Substitutions in a minibinder against a four helix bundle protein

The target is a four helix bundle protein from the Bacteroidota/Chlorobiota group.

Target sequence: MDFREARELFEELSRTRQQELLADLIESAVRYARIRANWYLADPEGRREMEELRTRAHNALIDNFNILARNMRKEGEDIGWWQRLGQNRQRIGDFACYIHCILGLKAG

Starting binder: SQEEKDEKGFRKFLYRVLKVGYLKQYEALLIKLMKLGFTPEEIDKEYKPVNKKIFKVLKAFGEGKISMDELIKKMKELNKESDKIKEKFLKAKS

In silico complex, binder last:
């Protein structure tokens, strides 16, 4: 599939509610992954300064993850794996970092 | 087993996310290069080989044909190819 074909498919899909929710999830995942990377690089004072920001970004990611999962369930998809993953904040955070890593996005 | 079903579900979900994520990244890149004066046709011509490889790798992961570790390794190399193409365009305008 060349880019033109992929772009046409994406434009067609962007009219769906699930596509909007995927975009929200990706944005919150990238934002969280960047904050978490910066937190790991910071000294203890920097970590304390970022802690509330990191927590809010983590919660926003979890919210978007849950919203998308509910939509998938409404569409008839099996979300049993979600029920087990979604109860673990660390695994959701790790998931966001996988997205950031695989897409090759630069740490902030 | 339940772990196998969960892994399959996770893999399919992640493939869906990554496909959308890459398309949005490329769209943003296309807009940036078009603002520098390049046509979409010029840009697509240079990126077509690496884009085909990326979508094949993402699809293979979603189908369970490659592991997460293999996906990460392949995407690191493909992102380097993409970066070289971007640098080529940016140098041509400077």
């Amino acid at each position: 599939m060349d880019f033109r074909e992929a772009r046409e498919l994406f434009e067609e899909l962007s009219r769906t509610r699930q596509q909007e929710l995927l975009a929200d999830l990706i944005e919150s995942a990238v934002r969280y992954a960047r904050i978490r990377a910066n937190w790991y690089l910071a000294d203890p004072e920097g970590r304390r300064e970022m802690e509330e920001l990191r927590t809010r970004a983590h919660n926003a990611l979890i919210d978007n993850f849950n919203i998308l999962a509910r939509n998938m369930r409404k569409e008839g998809e099996d979300i049993g794996w979600w029920q087990r993953l979604g109860q673990n904040r660390q695994r959701i955070g790790d998931f966001a970092c996988y997205i950031h890593c695989i897409l090759g996005l630069k740490a902030g | 087993s339940q772990e196998e079903k969960d892994e399959k579900g996770f893999r399919k979900f992640l493939y869906r996310v990554l496909k959308v994520g890459y398309l949005k990244q490329y769209e943003a890149l296309l807009i940036k290069l078009m603002k520098l004066g390049f046509t979409p046709e010029e840009i697509d011509k240079e990126y077509k080989p690496v884009n085909k490889k990326i979508f094949k790798v993402l699809k293979a992961f979603g189908e369970g044909k490659i592991s997460m570790d293999e996906l990460i390794k392949k995407m690191k190399e493909l992102n380097k190819e993409s970066d070289k193409i971007k640098e080529k365009f940016l140098k041509a305008k400077s």

All structures and binding outcomes here are computed predictions, not measurements.

Round 1 puts tyrosine in place of the binder's Lys24, which rests against target Phe10 and Ala23. Carrying it, the binder is predicted to attach about as firmly as the starting design, which remains the reference. The ring keeps both contacts and hydrogen bonds to target Gln19, but binder Val20 loses Gln19, perhaps an even trade.

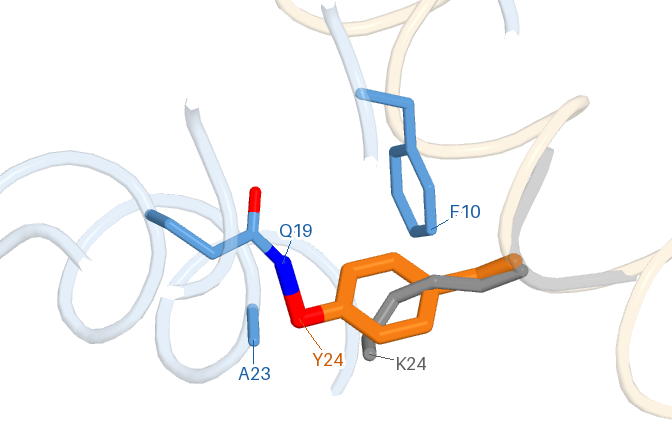
Tyrosine (orange) in place of Lys24 (gray), with target Phe10, Gln19 and Ala23 in blue. Each close-up shows one of several predicted models, with close polar atoms joined by dashes; the text counts only contacts that most of the models share.

Round 2 puts glutamine in place of Phe55 on the binder's second helix and aspartate in place of Met75 on its third. The originals touch target Ala6 and Ile102, respectively. The pair is likely very detrimental to binding and is dropped. Gln55 has no stable partner, and Asp75 only grazes Ile102. Polar groups probably suit these greasy spots poorly, though the blame cannot be divided.

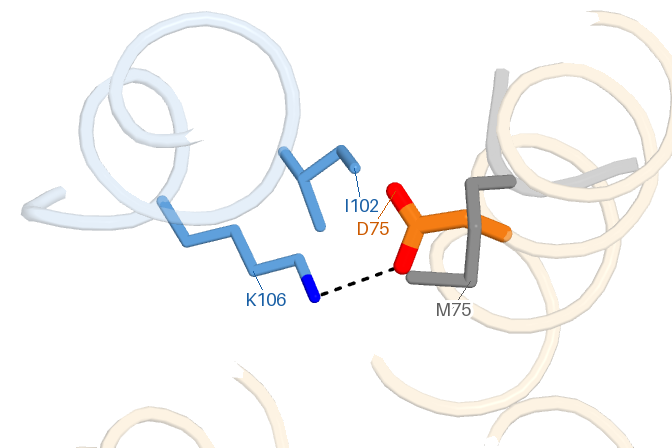
Aspartate in place of Met75, with target Ile102 and Lys106.

Round 3 tries tryptophan in place of Val17, a first-helix residue sitting against target Ile26 and Ile99. Computationally, this binder compares very unfavorably with the reference. Trp17 additionally reaches target Leu22, Leu25 and Phe95, but binder Phe13 loses Phe95, and binder Arg16 stops lying against target Gln18 and Leu22. The bulky ring seems to crowd out its neighbors.

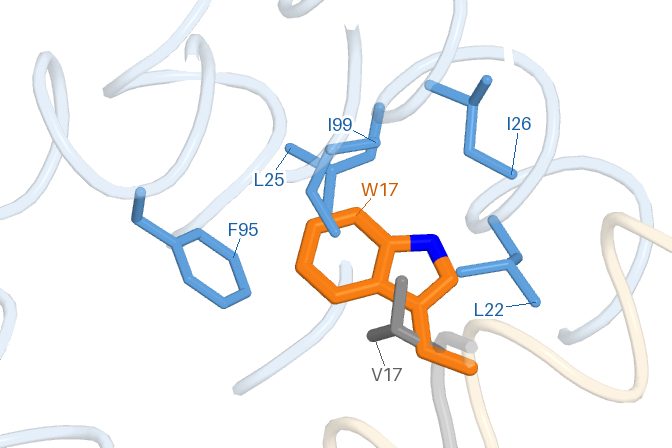
Tryptophan in place of Val17, with target Leu22, Leu25, Ile26, Phe95 and Ile99.

Round 4 puts histidine in place of Val20, one turn along, where it touches target Phe10, Gln19, Leu22 and Ile26. As I read the prediction, this is a gain for binding, and it becomes the reference. His20 stays against Leu22 and hydrogen bonds to Gln19, which a valine side chain cannot do. That may explain the gain, along with new contacts from binder Leu23, Glu27 and Pro40.

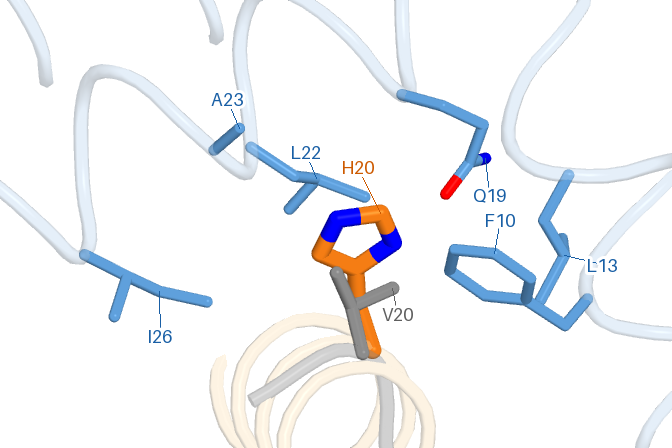
Histidine in place of Val20, with target Phe10, Gln19, Leu22 and Ile26.

Round 5 tries tryptophan in place of Asp44, a second-helix residue that lies near the like-charged target Asp2 and hydrogen bonds to the backbone of target Phe3. Once it is made, the modelled interaction is about as strong, and the reference stands. Trp44 leans on target Met1 and Asp2. Relief from repulsion may be offset by losing both that backbone bond and binder His20's hydrogen bond.

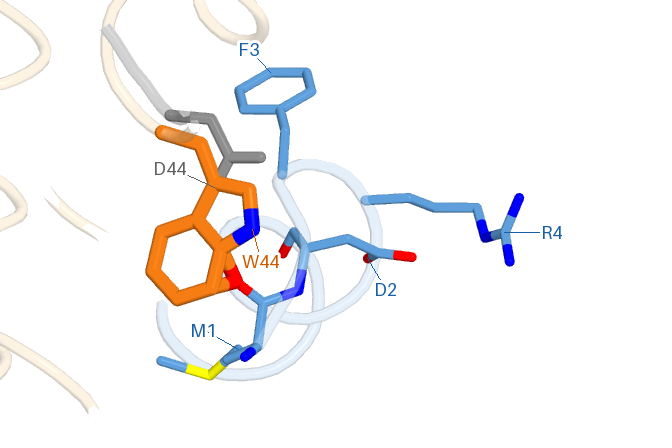
Tryptophan in place of Asp44, with target Met1, Asp2, Phe3 and Arg4.

Round 6 combines asparagine in place of Glu27, which touches target Phe10, with alanine in place of Met75, which touches target Ile102. Carrying both, the binder is expected to hold on with similar firmness, so neither is kept. Both shorter side chains retain their partners, suggesting that position 75 can manage without methionine's bulk.

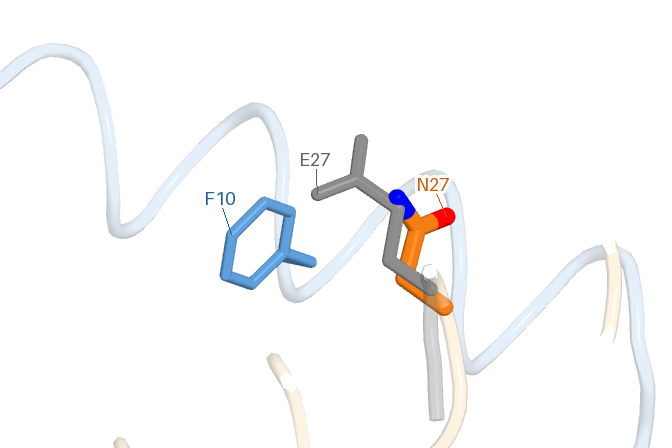
Asparagine in place of Glu27, with target Phe10.

Round 7 puts glutamate in place of Asp6, early in the first helix, where it lies against target Trp81 and Arg84 and forms a salt bridge with the latter. Relative to the reference, this is likely detrimental to binding. The bridge and the Trp81 contact survive, but neither Glu6 nor binder Gln2 nestles against Arg84. Since the charge is unchanged, the extra length probably spoils a close fit.

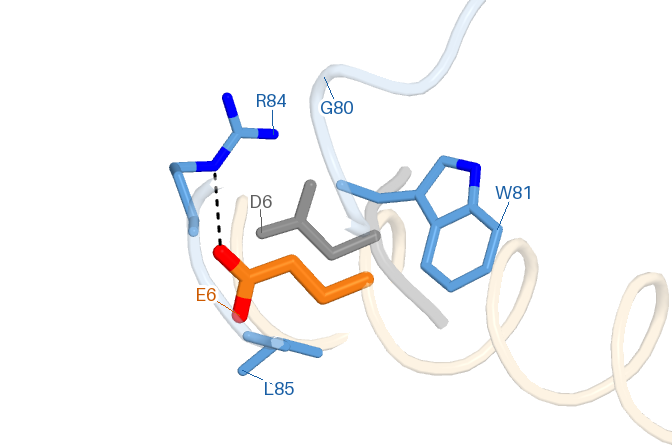
Glutamate in place of Asp6, with target Gly80, Trp81, Arg84 and Leu85.

Round 8 pairs valine in place of Asp6, the partner of target Trp81 and Arg84, with phenylalanine in place of Val17, now against target Leu22, Ile26 and Ile99. Computationally, this binder fares far worse than the reference. It cannot be placed reliably on the target, so there are no contacts to read. A lost salt bridge and crowding at position 17 are both plausible causes.

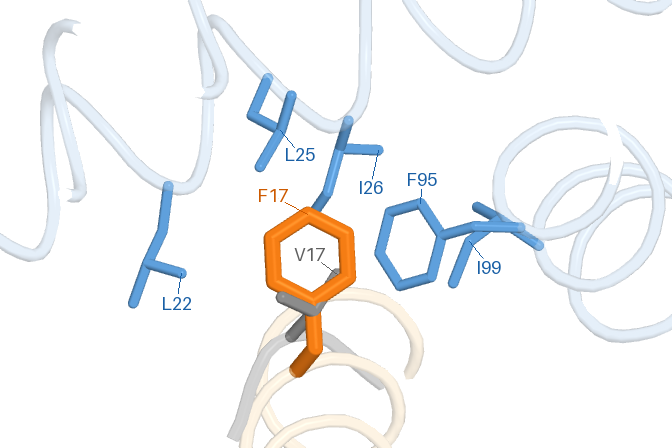
Phenylalanine in place of Val17, with target Leu22, Leu25, Ile26, Phe95 and Ile99.

Round 9 puts lysine in place of Tyr22 and aspartate in place of Lys52. The originals just brush target Leu103 and Met1, respectively. The way I see it, the pair is a predicted gain for binding, and both join His20 in the reference. Lys22 settles against Leu103, presumably using its hydrocarbon stem, while Asp52 hydrogen bonds to the backbone of target Phe3, a natural job for a carboxylate near the start of a helix. Either or both could be responsible.

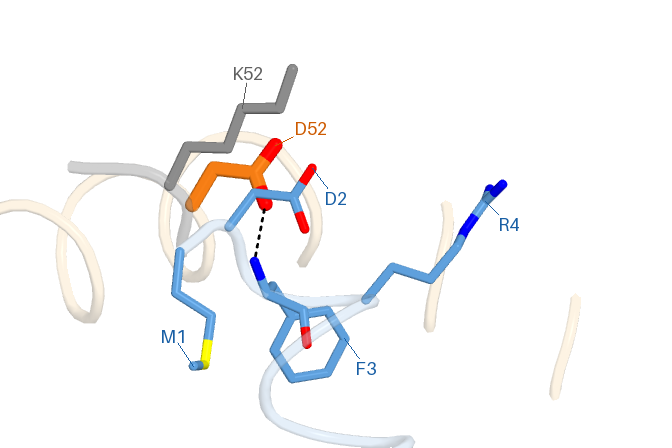
Aspartate in place of Lys52, with target Met1, Asp2, Phe3 and Arg4.

Round 10 tries lysine in place of Pro40 and glutamate in place of Lys48, second-helix residues that now lack a consistent target partner. With these made, the predicted interaction is essentially preserved, and the reference stays. Glu48 forms a salt bridge with target Arg4, while Lys40 approaches target Arg7, so attraction and repulsion may cancel.

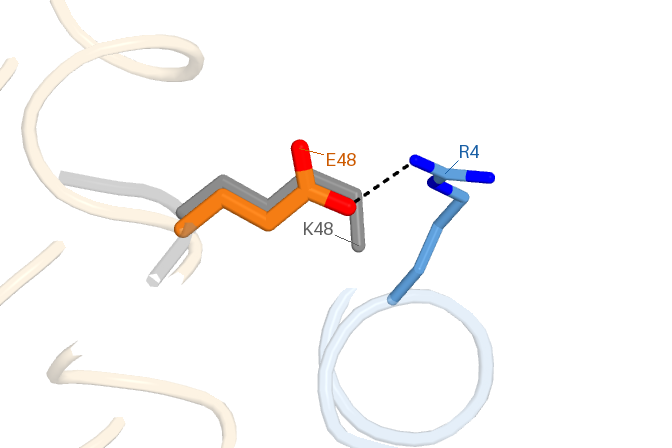
Glutamate in place of Lys48, with target Arg4.

Round 11 puts aspartate in place of Leu58, which skims target Ile102 from the second helix. Carrying it, the binder is predicted to attach less firmly. Asp58 makes no lasting contact, and binder Phe10 loses target Trp81. So faint an original contact hardly explains the loss; perhaps the leucine supports the binder's own core, where a charge would be costly.

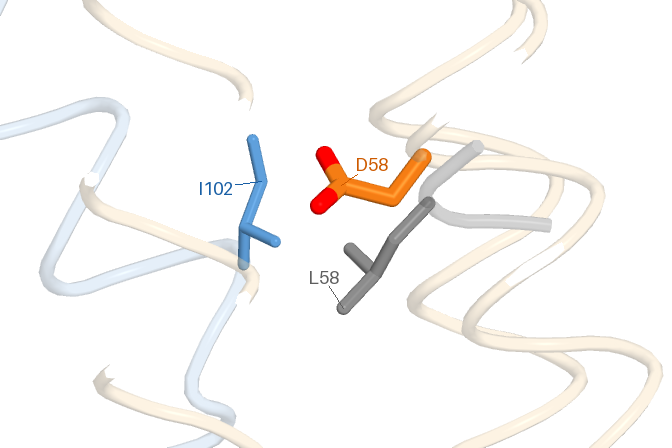
Aspartate in place of Leu58, with target Ile102.

Round 12 tries alanine in place of Gly62, a second-helix position away from the target. This is likely neutral for binding and is not adopted. Ala62 is also out of reach, and alanine's usual helix-stabilizing effect brings no evident benefit.

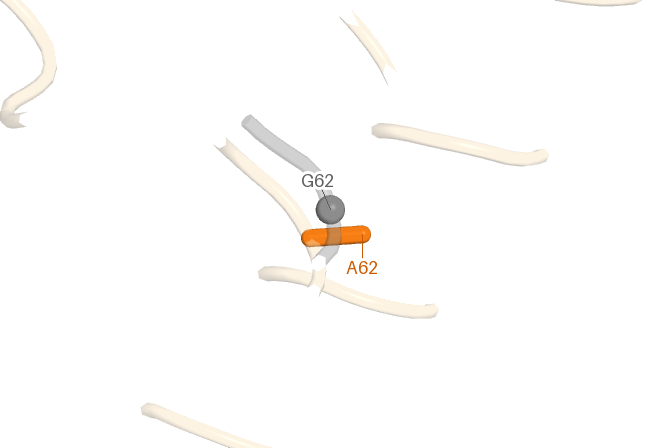
Alanine in place of Gly62, with no target residue near enough to show.

Round 13 puts glutamate in place of Asp44, which now forms a salt bridge with target Arg7. Computationally, binding is comparable, and the reference holds. Glu44 gives up the bridge and merely brushes target Phe3, suggesting that this charge pair contributes little.

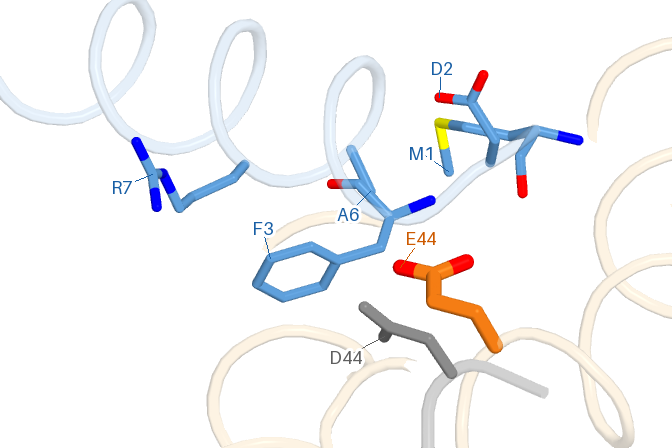
Glutamate in place of Asp44, with target Asp2, Phe3, Ala6 and Arg7.

Round 14 tries alanine in place of Lys24, which lies against target Phe10. I read the prediction as a non-event for binding, so lysine stays. Ala24 scarcely reaches Phe10. With tyrosine also tolerated earlier, this position seems to carry little load.

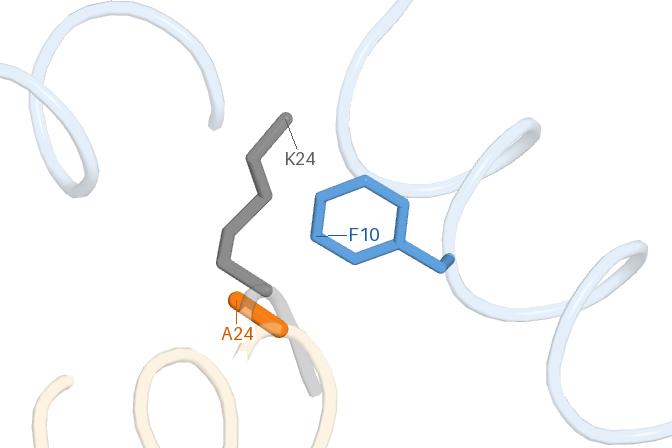
Alanine in place of Lys24, with target Phe10.

Round 15 puts leucine in place of Phe55, which no longer has a regular target contact. Once it is made, the modelled interaction remains much as in the reference, which is retained. Leu55 and binder Leu23 both pick up target Phe3, but these additions apparently count for little.

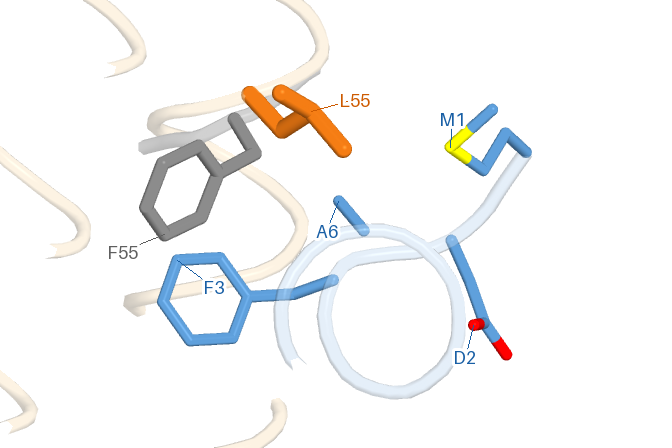
Leucine in place of Phe55, with target Met1, Asp2, Phe3 and Ala6.

Round 16 combines threonine in place of Leu14, a first-helix residue against target Ile99, with arginine in place of Lys59, which has no settled target partner. The pair is likely very detrimental to binding and is dropped. The binder shifts: Thr14 hydrogen bonds to target Tyr98 and touches Ile102, while binder Phe10 and Phe13 lose target Phe95 and Phe65, respectively. Arg59 stays unengaged. I suspect the small polar threonine fits this hydrophobic patch badly, but it is not tested alone.

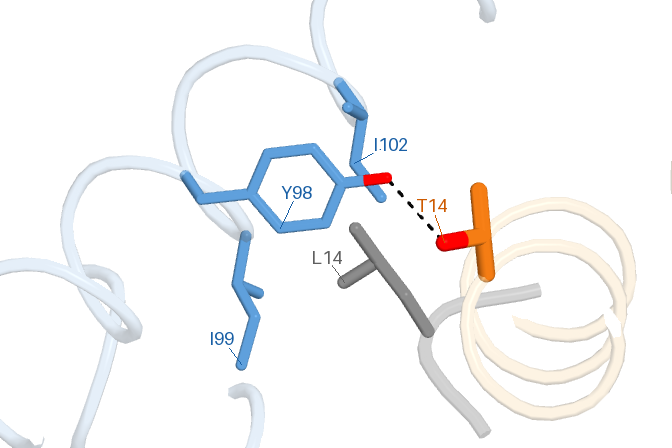
Threonine in place of Leu14, with target Tyr98, Ile99 and Ile102.

The best design overall comes from round 9. It carries His20, Lys22 and Asp52, has a confidently modelled interface, and is predicted to bind far better than the start.

Final binder: SQEEKDEKGFRKFLYRVLKHGKLKQYEALLIKLMKLGFTPEEIDKEYKPVNDKIFKVLKAFGEGKISMDELIKKMKELNKESDKIKEKFLKAKS

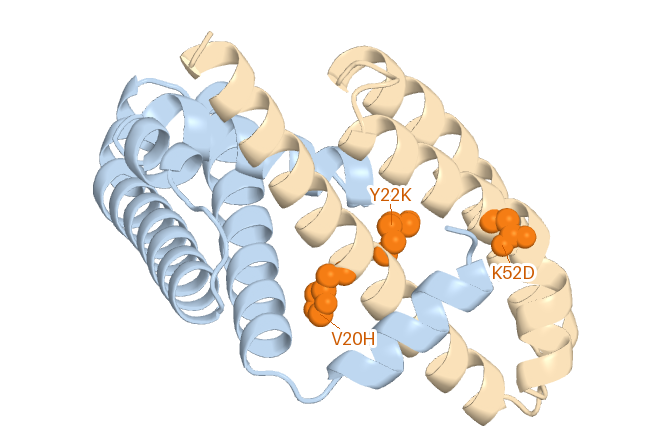
The final complex, with the target pale blue, the binder pale orange, and binder His20, Lys22 and Asp52 as orange spheres.

The predictions favor a binder whose first helix lays a hydrophobic stripe, Phe10, Phe13, Leu14, Val17 and Leu18, across the target surface around Ile26, Trp81, Phe95 and Ile99, while nonpolar third-helix residues cover target Ile102. Around that, they favor well-placed polar groups: a short acid at position 6 for target Arg84, histidine at 20 beside target Gln19 (though their hydrogen bond is absent from the final model), and, as a pair, lysine at 22 on target Leu103 and aspartate at 52 on the backbone of target Phe3.

Binder positions 24 and 44 tolerate quite different side chains without benefit. The predictions argue against a large aromatic at 17, a longer acid at 6 and aspartate at 58. Less certainly, because the evidence comes from paired substitutions, they also discourage polar residues at 14, 55 and 75.